Researcher: The target is a putative glucan synthesis protein from the Rhizobium/Agrobacterium group, possibly just one domain.

Target sequence: MSVSDYRFAIEKLKNNGVEIDYLIPASDDLIRSLEDRLGVNLPLSYKAMLSEFGILGFGGNDFYGLGKTGLDGKNAPSVVFTTERSRKDREISDTMVRIKASGYGPFYVIDCAETTTPGESPIYELDERGMSYGSKRVADSFGAFVLEHVNEYFAHLT

Our starting antibody Fv has a heavy chain (HC) and a light chain (LC): VH: DVQLVESGGGLVQPGGSLRLSCTVSGISVNSFSVTWVRQAPGKGLEYIGYISAIGGTRYADSVKGRFTISKDTSKNTVYLQMNSLRAEDTAVYYCARRYFTFIGFGLWGQGTLVTVSS VL: DIQMTQSPSTLSASVGDRVTITCQSSQNIDVEYALSWYQQKPGKAPKLLIYWADYLQSGVPSRFSGSGSGTEFTLTISSLQPDDFATYYCAGSAFSGYTTFGQGTKLEIK

Structure prediction before any mutation:
Amino acid sequence: MSVSDYRFAIEKLKNNGVEIDYLIPASDDLIRSLEDRLGVNLPLSYKAMLSEFGILGFGGNDFYGLGKTGLDGKNAPSVVFTTERSRKDREISDTMVRIKASGYGPFYVIDCAETTTPGESPIYELDERGMSYGSKRVADSFGAFVLEHVNEYFAHLT
Amino acid sequence: DVQLVESGGGLVQPGGSLRLSCTVSGISVNSFSVTWVRQAPGKGLEYIGYISAIGGTRYADSVKGRFTISKDTSKNTVYLQMNSLRAEDTAVYYCARRYFTFIGFGLWGQGTLVTVSS
Amino acid sequence: DIQMTQSPSTLSASVGDRVTITCQSSQNIDVEYALSWYQQKPGKAPKLLIYWADYLQSGVPSRFSGSGSGTEFTLTISSLQPDDFATYYCAGSAFSGYTTFGQGTKLEIK
């Protein structure tokens, strides 16, 4: 289950003393306002991250979300800003939410139009020029996506 | 109470080598990226390169092939190995911390001076 | 690579003045890069003032503010204090960790 994968990932970081970077937990009202603003139903595992951290960072991995500016962010890592800018530039569809950069061109989105399990949506890696230039599914949920990054982090330490 | 302290600066002849250290206290060197930034006398800040929490490295074109960044987890220390030094490498060398890629360098060491002169 | 160009290179001003320093990127950076501003006094390490173009770092006086998006960003000091005479740098940091600094703006007492 993706919420379980998300929880396991966070507990693995904590239990091994990995410092988790975060800003400010988002309220339920702010998360609902985010969904209304973006016109999507967000996955449960992504909302869990927003509720706990707002914006999540560990080991050089940053996952976009909500900070002090709430819905009014003017740059990354505001998920409102990155998503609305990419929609305006026609890089992503109106059902996609831009949540992470790869750091070398490609970027990652949640496709909220697609359901993988109840309450969850898949993660796609898109070409730097947008979805029309290439896309591939890289995870079945946000929770699985986070867990994959946590496992990769620990694999590099051993 | 996280601190970065640079050391190993000094006078070196052109073509020589020098290794700088950035000793981290209060947190594991594996929890964040460490970046090297230098500043020539009277000049601006110049990005040199970094080592990520997981050990990946990147270098500015001006030093690629001559400088190497590494770390020793047991000493909680990042190194900048500088080879084939030139007069234009004369600078104060800083190490700096950024634990989000989108938050700027919020913590800097005091700097260590490297002078490349005959 | 992204180039960051600051203007002016030197700015003379008096205590109490409002000043604006501009940073221009060679391409749009507000989606793929984080923009930050630094203050540096002689013999000292740089100090972070602003990150994400307009977030004030903890402990920085509220007279400092940042704005802008796309290719043009500004640092504003609403009423200069004696402590504000320093050199200021913008920086664009890629989410890969690569960073490009502007060439700096020296703010001098008139």
């Amino acid at each position: 289950m993706s919420v379980s994968d998300y929880r396991f990932a966070i507990e693995k970081l904590k239990n091994n003393g990995v410092e988790i970077d975060y800003l400010i937990p988002a309220s339920d009202d702010l998360i609902r306002s985010l969904e209304d603003r973006l016109g999507v139903n967000l996955p449960l595992s992504y909302k869990a991250m927003l509720s706990e951290f707002g914006i999540l960072g560990f080991g050089g991995n940053d996952f976009y979300g909500l900070g002090k500016t709430g819905l009014d962010g003017k740059n990354a890592p505001s998920v409102v800003f990155t998503t609305e800018r990419s929609r305006k530039d026609r890089e992503i569809s109106d059902t996609m939410v831009r949540i992470k950069a790869s750091g070398y061109g490609p970027f990652y989105v949640i496709d909220c139009a697609e359901t993988t399990t109840p309450g969850e949506s898949p993660i796609y890696e898109l070409d730097e020029r947008g979805m029309s230039y290439g896309s591939k599914r890289v995870a079945d949920s946000f929770g699985a996506f986070v867990l994959e990054h946590v496992n990769e982090y620990f694999a590099h330490l051993t | 109470d996280v601190q970065l302290v640079e050391s190993g600066g000094g006078l070196v002849q052109p073509g020589g080598s020098l290794r700088l250290s950035c000793t981290v206290s209060g947190i594991s060197v594996n929890s964040f990226s460490v970046t090297w930034v230098r500043q020539a006398p009277g000049k601006g800040l110049e990005y040199i390169g970094y080592i990520s929490a997981i050990g990946g490295t990147r270098y500015a074109d001006s030093v690629k092939g001559r400088f190497t960044i590494s770390k020793d987890t047991s000493k909680n220390t990042v190194y900048l190995q500088m080879n084939s030094l030139r007069a234009e490498d004369t600078a104060v060398y800083y190490c700096a911390r950024r634990y989000f890629t989108f938050i700027g360098f919020g913590l800097w060491g005091q700097g260590t001076l490297v002078t490349v002169s005959s | 690579d992204i180039q960051m160009t600051q203007s002016p290179s030197t700015l003379s001003a008096s205590v109490g003045d409002r000043v604006t320093i501009t940073c221009q990127s060679s391409q749009n950076i507000d989606v793929e890069y984080a923009l930050s501003w630094y203050q540096q006094k002689p013999g000292k390490a740089p100090k972070l003032l602003i990150y994400w173009a307009d977030y004030l770092q903890s402990g920085v006086p509220s007279r400092f503010s940042g704005s802008g998006s796309g290719t043009e960003f500004t640092l504003t000091i609403s009423s200069l204090q004696p402590d504000d005479f320093a050199t200021y740098y913008c920086a664009g940091s890629a989410f890969s960790g690569y960073t490009t600094f502007g060439q700096g703006t020296k703010l001098e007492i008139k």

What is the site like?

Modeller: It spans loops, strands and helices, mixing acidic, basic and aromatic side chains. Numbering is sequential along each chain, and residues without HC or LC are the target's. Every structure and binding outcome here is predicted, not measured.

Researcher: Take HC I27->H + HC I54->E + LC E32->Y. In CDR-H1, HC I27 contacts E19; in H2, HC I54 contacts Y153 and H156; in L1, LC E32 salt-bridges R98. Can this mutant out-bind the starting design?

Modeller: No, it is predicted to fall far short, with no reliable pose. Losing a salt bridge and hydrophobic packing could both matter.

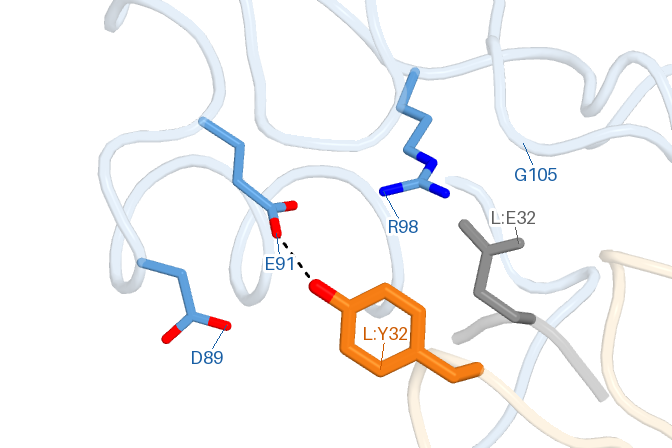
LC E32->Y near target R98, with old side chains gray, new ones orange and target residues blue. The close-ups each come from a single predicted structure, whose polar contacts are dashed; some don't hold up in repeat predictions, and the text doesn't count them.

Researcher: Next is HC S31->D + LC D30->E + LC F95->H. HC S31 grazes E19 and G59. LC D30 salt-bridges R85, contacts F81 and shares a backbone hydrogen bond with A76. In L3, LC F95 lies against Y64 and A101. Does binding improve or worsen?

Modeller: Predicted binding worsens greatly, and placement is uncertain. Glutamate keeps the charge but adds length, while the new aspartate may repel E19.

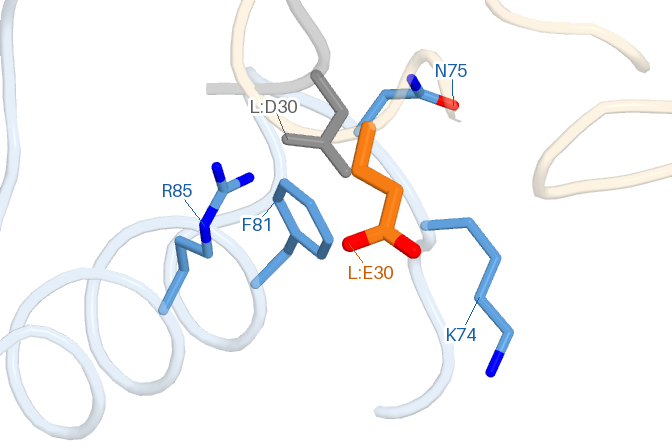
LC D30->E near target F81 and R85.

Researcher: LC D30->H + LC V31->A + LC D54->K alters the R85 partner, a valine against F81 and R85, and an L2 aspartate skimming K74. It binds about as well as the incumbent: true or false?

Modeller: False; it is predicted to bind far worse, without a dependable pose. Removing two acids near basic residues and shrinking the valine are plausible causes.

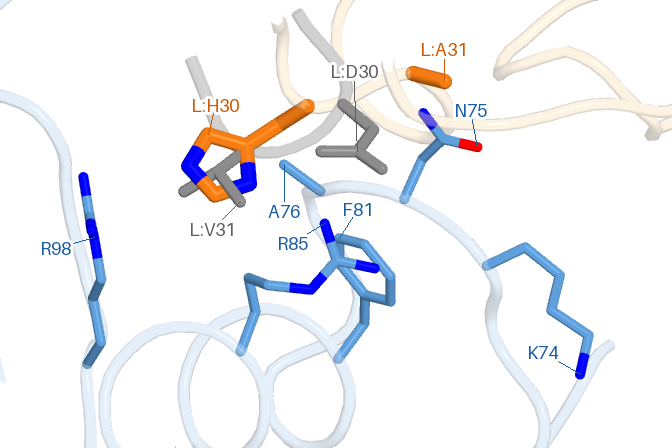
LC V31->A + LC D30->H, overlaid on the earlier pose, near target F81 and R85.

Researcher: Any penalty from HC I103->V + LC D30->L + LC E32->P + LC Y51->M? HC I103 in H3 has no consistent contact, the acids pair with R85 and R98, and framework LC Y51 brushes K68.

Modeller: Yes, a large predicted penalty, and no trustworthy pose. Neither salt bridge can form, and proline may distort L1.

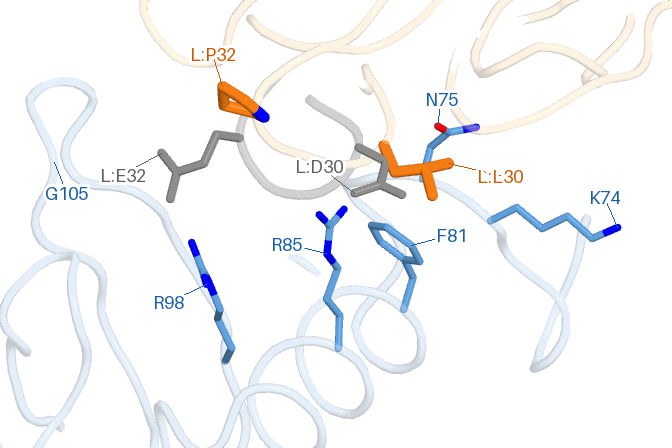
LC D30->L + LC E32->P near target R85 and R98.

Researcher: Is HC N30->S + HC T101->D + LC Y55->K favourable? HC N30 contacts L157 and hydrogen-bonds Y153 through its backbone. HC T101 hydrogen-bonds D62. LC Y55 rests on K68 and hydrogen-bonds T69.

Modeller: No, it is computed to be very unfavourable, with its position unresolved. Like charges may clash: aspartate with D62, lysine with K68.

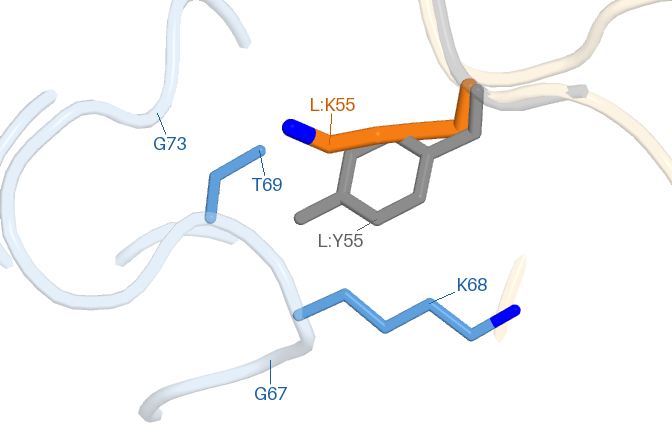
LC Y55->K, overlaid on the earlier pose, near target K68 and T69.

Researcher: Consider HC I27->F + HC S31->R + HC Y99->F + LC W52->P. The first two sit by E19, HC Y99 contacts D21, and LC W52 covers L23, I55 and P77. Can it beat the incumbent?

Modeller: No, it falls short in the prediction, and its pose is doubtful. Replacing tryptophan's broad ring with proline is one suspect.

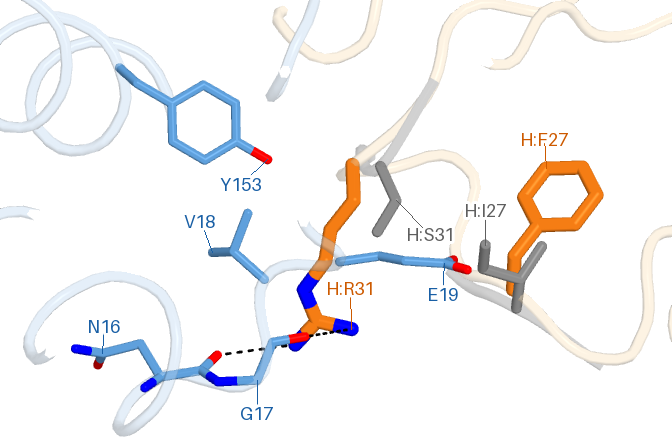
HC S31->R + HC I27->F near target N16, E19 and Y153.

Researcher: In HC F100->I + LC D54->S + LC Y55->Q, the original phenylalanine contacts D21, Y22, I55, G57 and D62; the others lie by K74 and by K68 and T69, respectively. Better or worse?

Modeller: Predicted binding is much worse, with no convincing pose. Two aromatic rings go, and their replacements probably cover less surface.

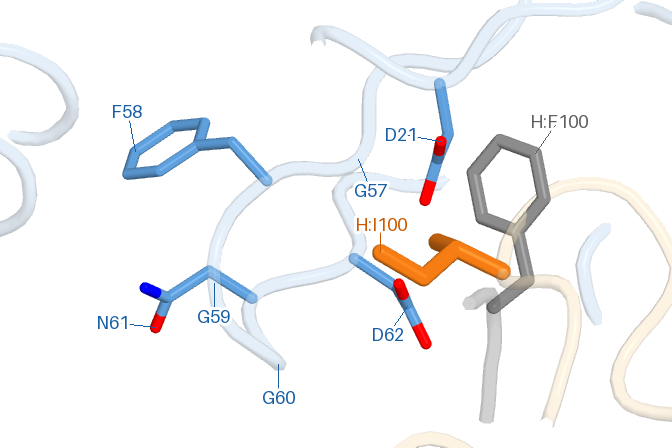
HC F100->I, overlaid on the earlier pose, near target D21, G57 and D62.

Researcher: HC N30->D + HC T101->I + LC D30->N changes the partners of Y153, D62 and R85, respectively. It matches the incumbent: true or false?

Modeller: False; modelled binding is far weaker and the pose unsettled. Asparagine resembles aspartate but lacks the charge, which may matter beside R85.

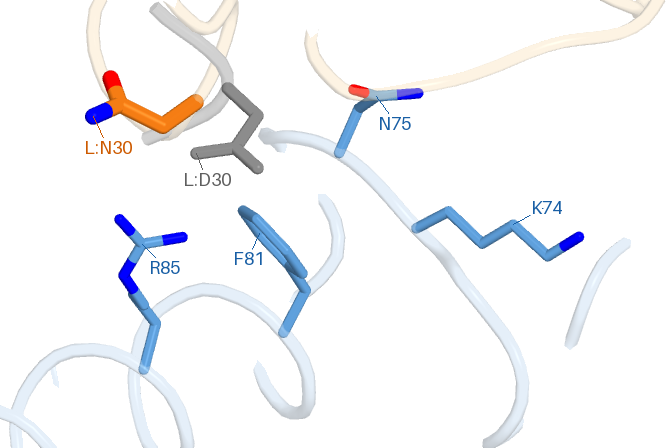
LC D30->N near target F81 and R85.

Researcher: Any penalty from HC Y99->R + HC F102->V + LC V31->L + LC Y33->S? The old residues contact, in order, D21; D62 and P77; F81 and R85; and, faintly, N75.

Modeller: None; the prediction is a gain, making this the incumbent. HC R99 salt-bridges D21 and hydrogen-bonds Y22's backbone. LC L31 additionally reaches T82 and R98, and its backbone hydrogen-bonds Y64. HC V102 only grazes D62, LC S33 makes no lasting contact, and LC Y55 trades T69 for L23. Charge pairing and fuller packing probably outweigh the losses.

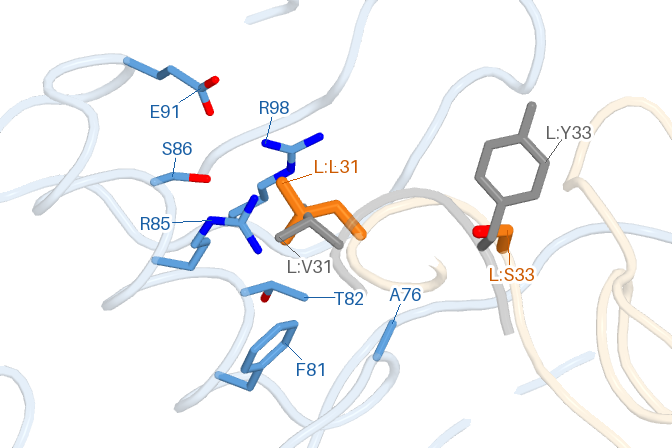
LC V31->L + LC Y33->S near target F81, T82, R85 and R98.

Researcher: On that background, is HC S31->R + HC T101->A + LC D54->M favourable? HC S31 skims G59 and Y153, HC T101 hydrogen-bonds G60 and D62, and LC D54 brushes T69.

Modeller: Yes, it is predicted to be favourable, and all three substitutions carry forward. HC R31 contacts L157. HC A101 rests on G60 and keeps the backbone bond to D62, so the hydroxyl seems dispensable. LC M54 contacts K68 and T69, with a backbone bond to K68, while LC W52 swaps L23 and I55 for A76. Added packing may explain the gain. HC S31->R also appears in an earlier losing mutant, so its own effect is unclear.

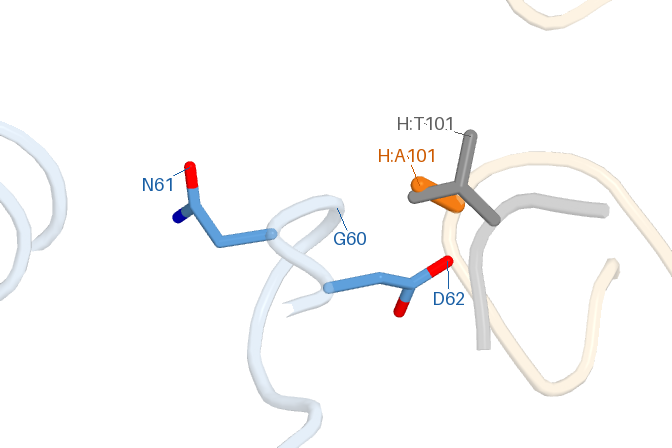
HC T101->A near target G60, N61 and D62.

Researcher: Can LC N28->Y + LC D30->R + LC E32->K out-bind the incumbent? LC N28 grazes R85, and the acids still pair with R85 and R98.

Modeller: No, it is expected to fall far short, with no credible pose. Both attractions probably become repulsions.

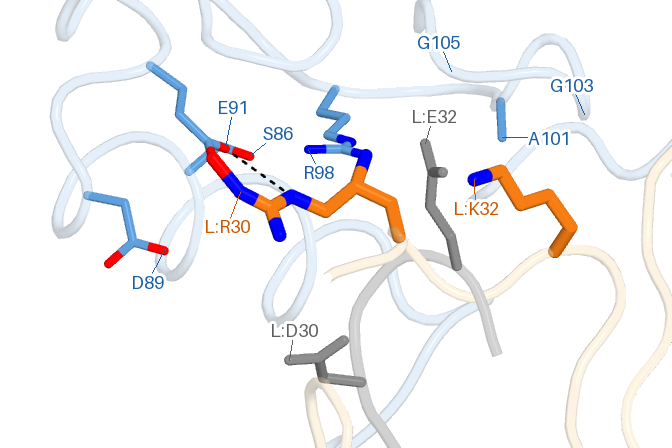
LC E32->K + LC D30->R near target E91, R98 and A101.

Researcher: Does HC N30->V + HC F100->N + LC E32->Y + LC Y51->F help or hurt? HC N30 contacts L157, HC F100 lies on D21 and G57, LC E32 engages R98 and A101, and LC Y51 skims L23.

Modeller: It hurts predicted binding greatly. HC N100 hydrogen-bonds the backbones of E19 and G60 and contacts F58. LC Y32 keeps A101 but loses R98, while HC V30 and LC F51 make only glancing contacts. The new bonds apparently cannot replace the ring and salt bridge.

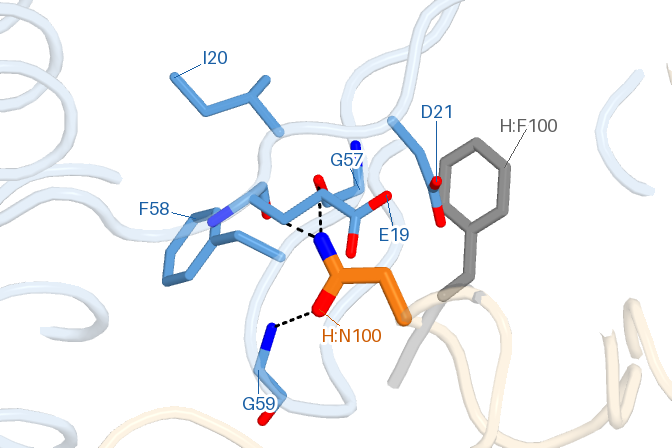
HC F100->N near target E19, D21 and F58, with the old binder overlaid on the new pose.

Researcher: HC A53->M + LC M54->I + LC F95->Y changes an alanine now without steady contact, the methionine on K68 and T69, and the ring on Y64 and A101. It ties the incumbent: true or false?

Modeller: False; it is predicted to bind better and takes over. HC M53 reaches G59 and Y153, LC I54 retains K68, and LC Y95 keeps its packing while hydrogen-bonding D62. HC R31 also bonds to N16's backbone. Extra reach and a well-placed hydroxyl may both contribute.

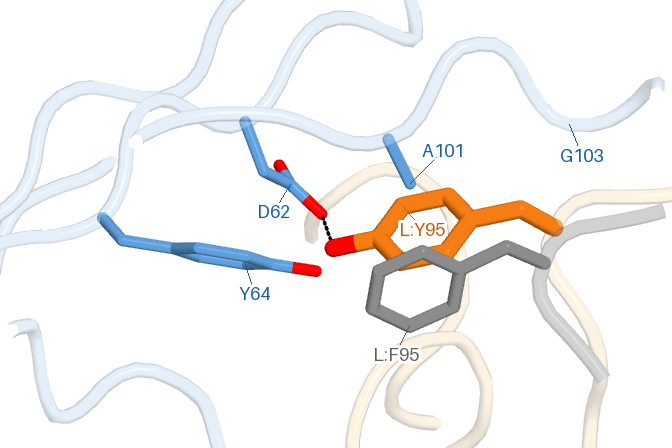
LC F95->Y near target D62, Y64 and A101.

Researcher: Any penalty from LC D30->M + LC E32->I + LC Y95->T? These replace the partners of R85 and R98, and the tyrosine on D62, Y64 and A101.

Modeller: Yes, a large predicted one, and the pose shifts. LC M30 contacts N75, F81 and R85, but LC I32 only skims R98 and LC T95 only G103. Hydrophobic contact seemingly cannot make up for both salt bridges and the ring.

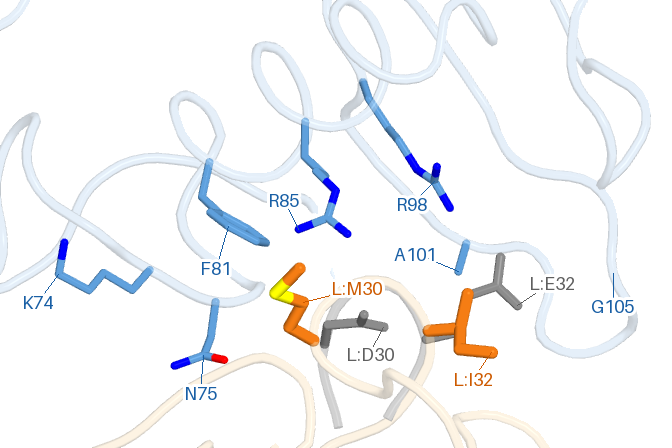
LC D30->M + LC E32->I near target F81, R85 and R98.

Researcher: Which design is best overall?

Modeller: The incumbent that adds HC A53->M + LC M54->I + LC F95->Y to the two earlier gains. It has a confidently modelled interface and is predicted to bind far better than the start.

Its sequence is: VH: DVQLVESGGGLVQPGGSLRLSCTVSGISVNRFSVTWVRQAPGKGLEYIGYISMIGGTRYADSVKGRFTISKDTSKNTVYLQMNSLRAEDTAVYYCARRRFAVIGFGLWGQGTLVTVSS VL: DIQMTQSPSTLSASVGDRVTITCQSSQNIDLESALSWYQQKPGKAPKLLIYWAIYLQSGVPSRFSGSGSGTEFTLTISSLQPDDFATYYCAGSAYSGYTTFGQGTKLEIK

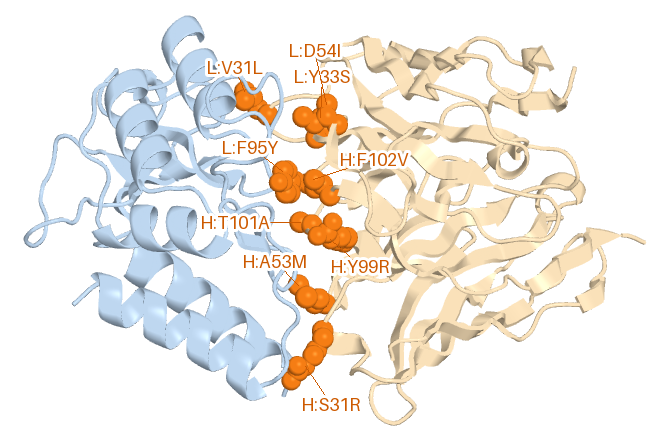
The final complex, with the target pale blue, the binder pale orange and side chains differing from the start as orange spheres.

Researcher: What does this target want from a binder?

Modeller: The predictions favour complementary charges: LC D30 and LC E32 against R85 and R98, and HC R97 and HC R99 against E19 and D21. They favour aromatics at HC F100 over G57, LC W52 on P77, LC Y55 on K68, and LC Y95 between Y64 and D62. Hydrophobic LC L31, LC I54, HC M53 and HC I54 add packing, HC R31 reaches Y153 and L157, and small HC A101 fits against G60.

They argue against replacing either L1 acid, removing those rings, or putting like charges beside D62 or K68. Since every mutant combines substitutions, each single-position preference remains an inference.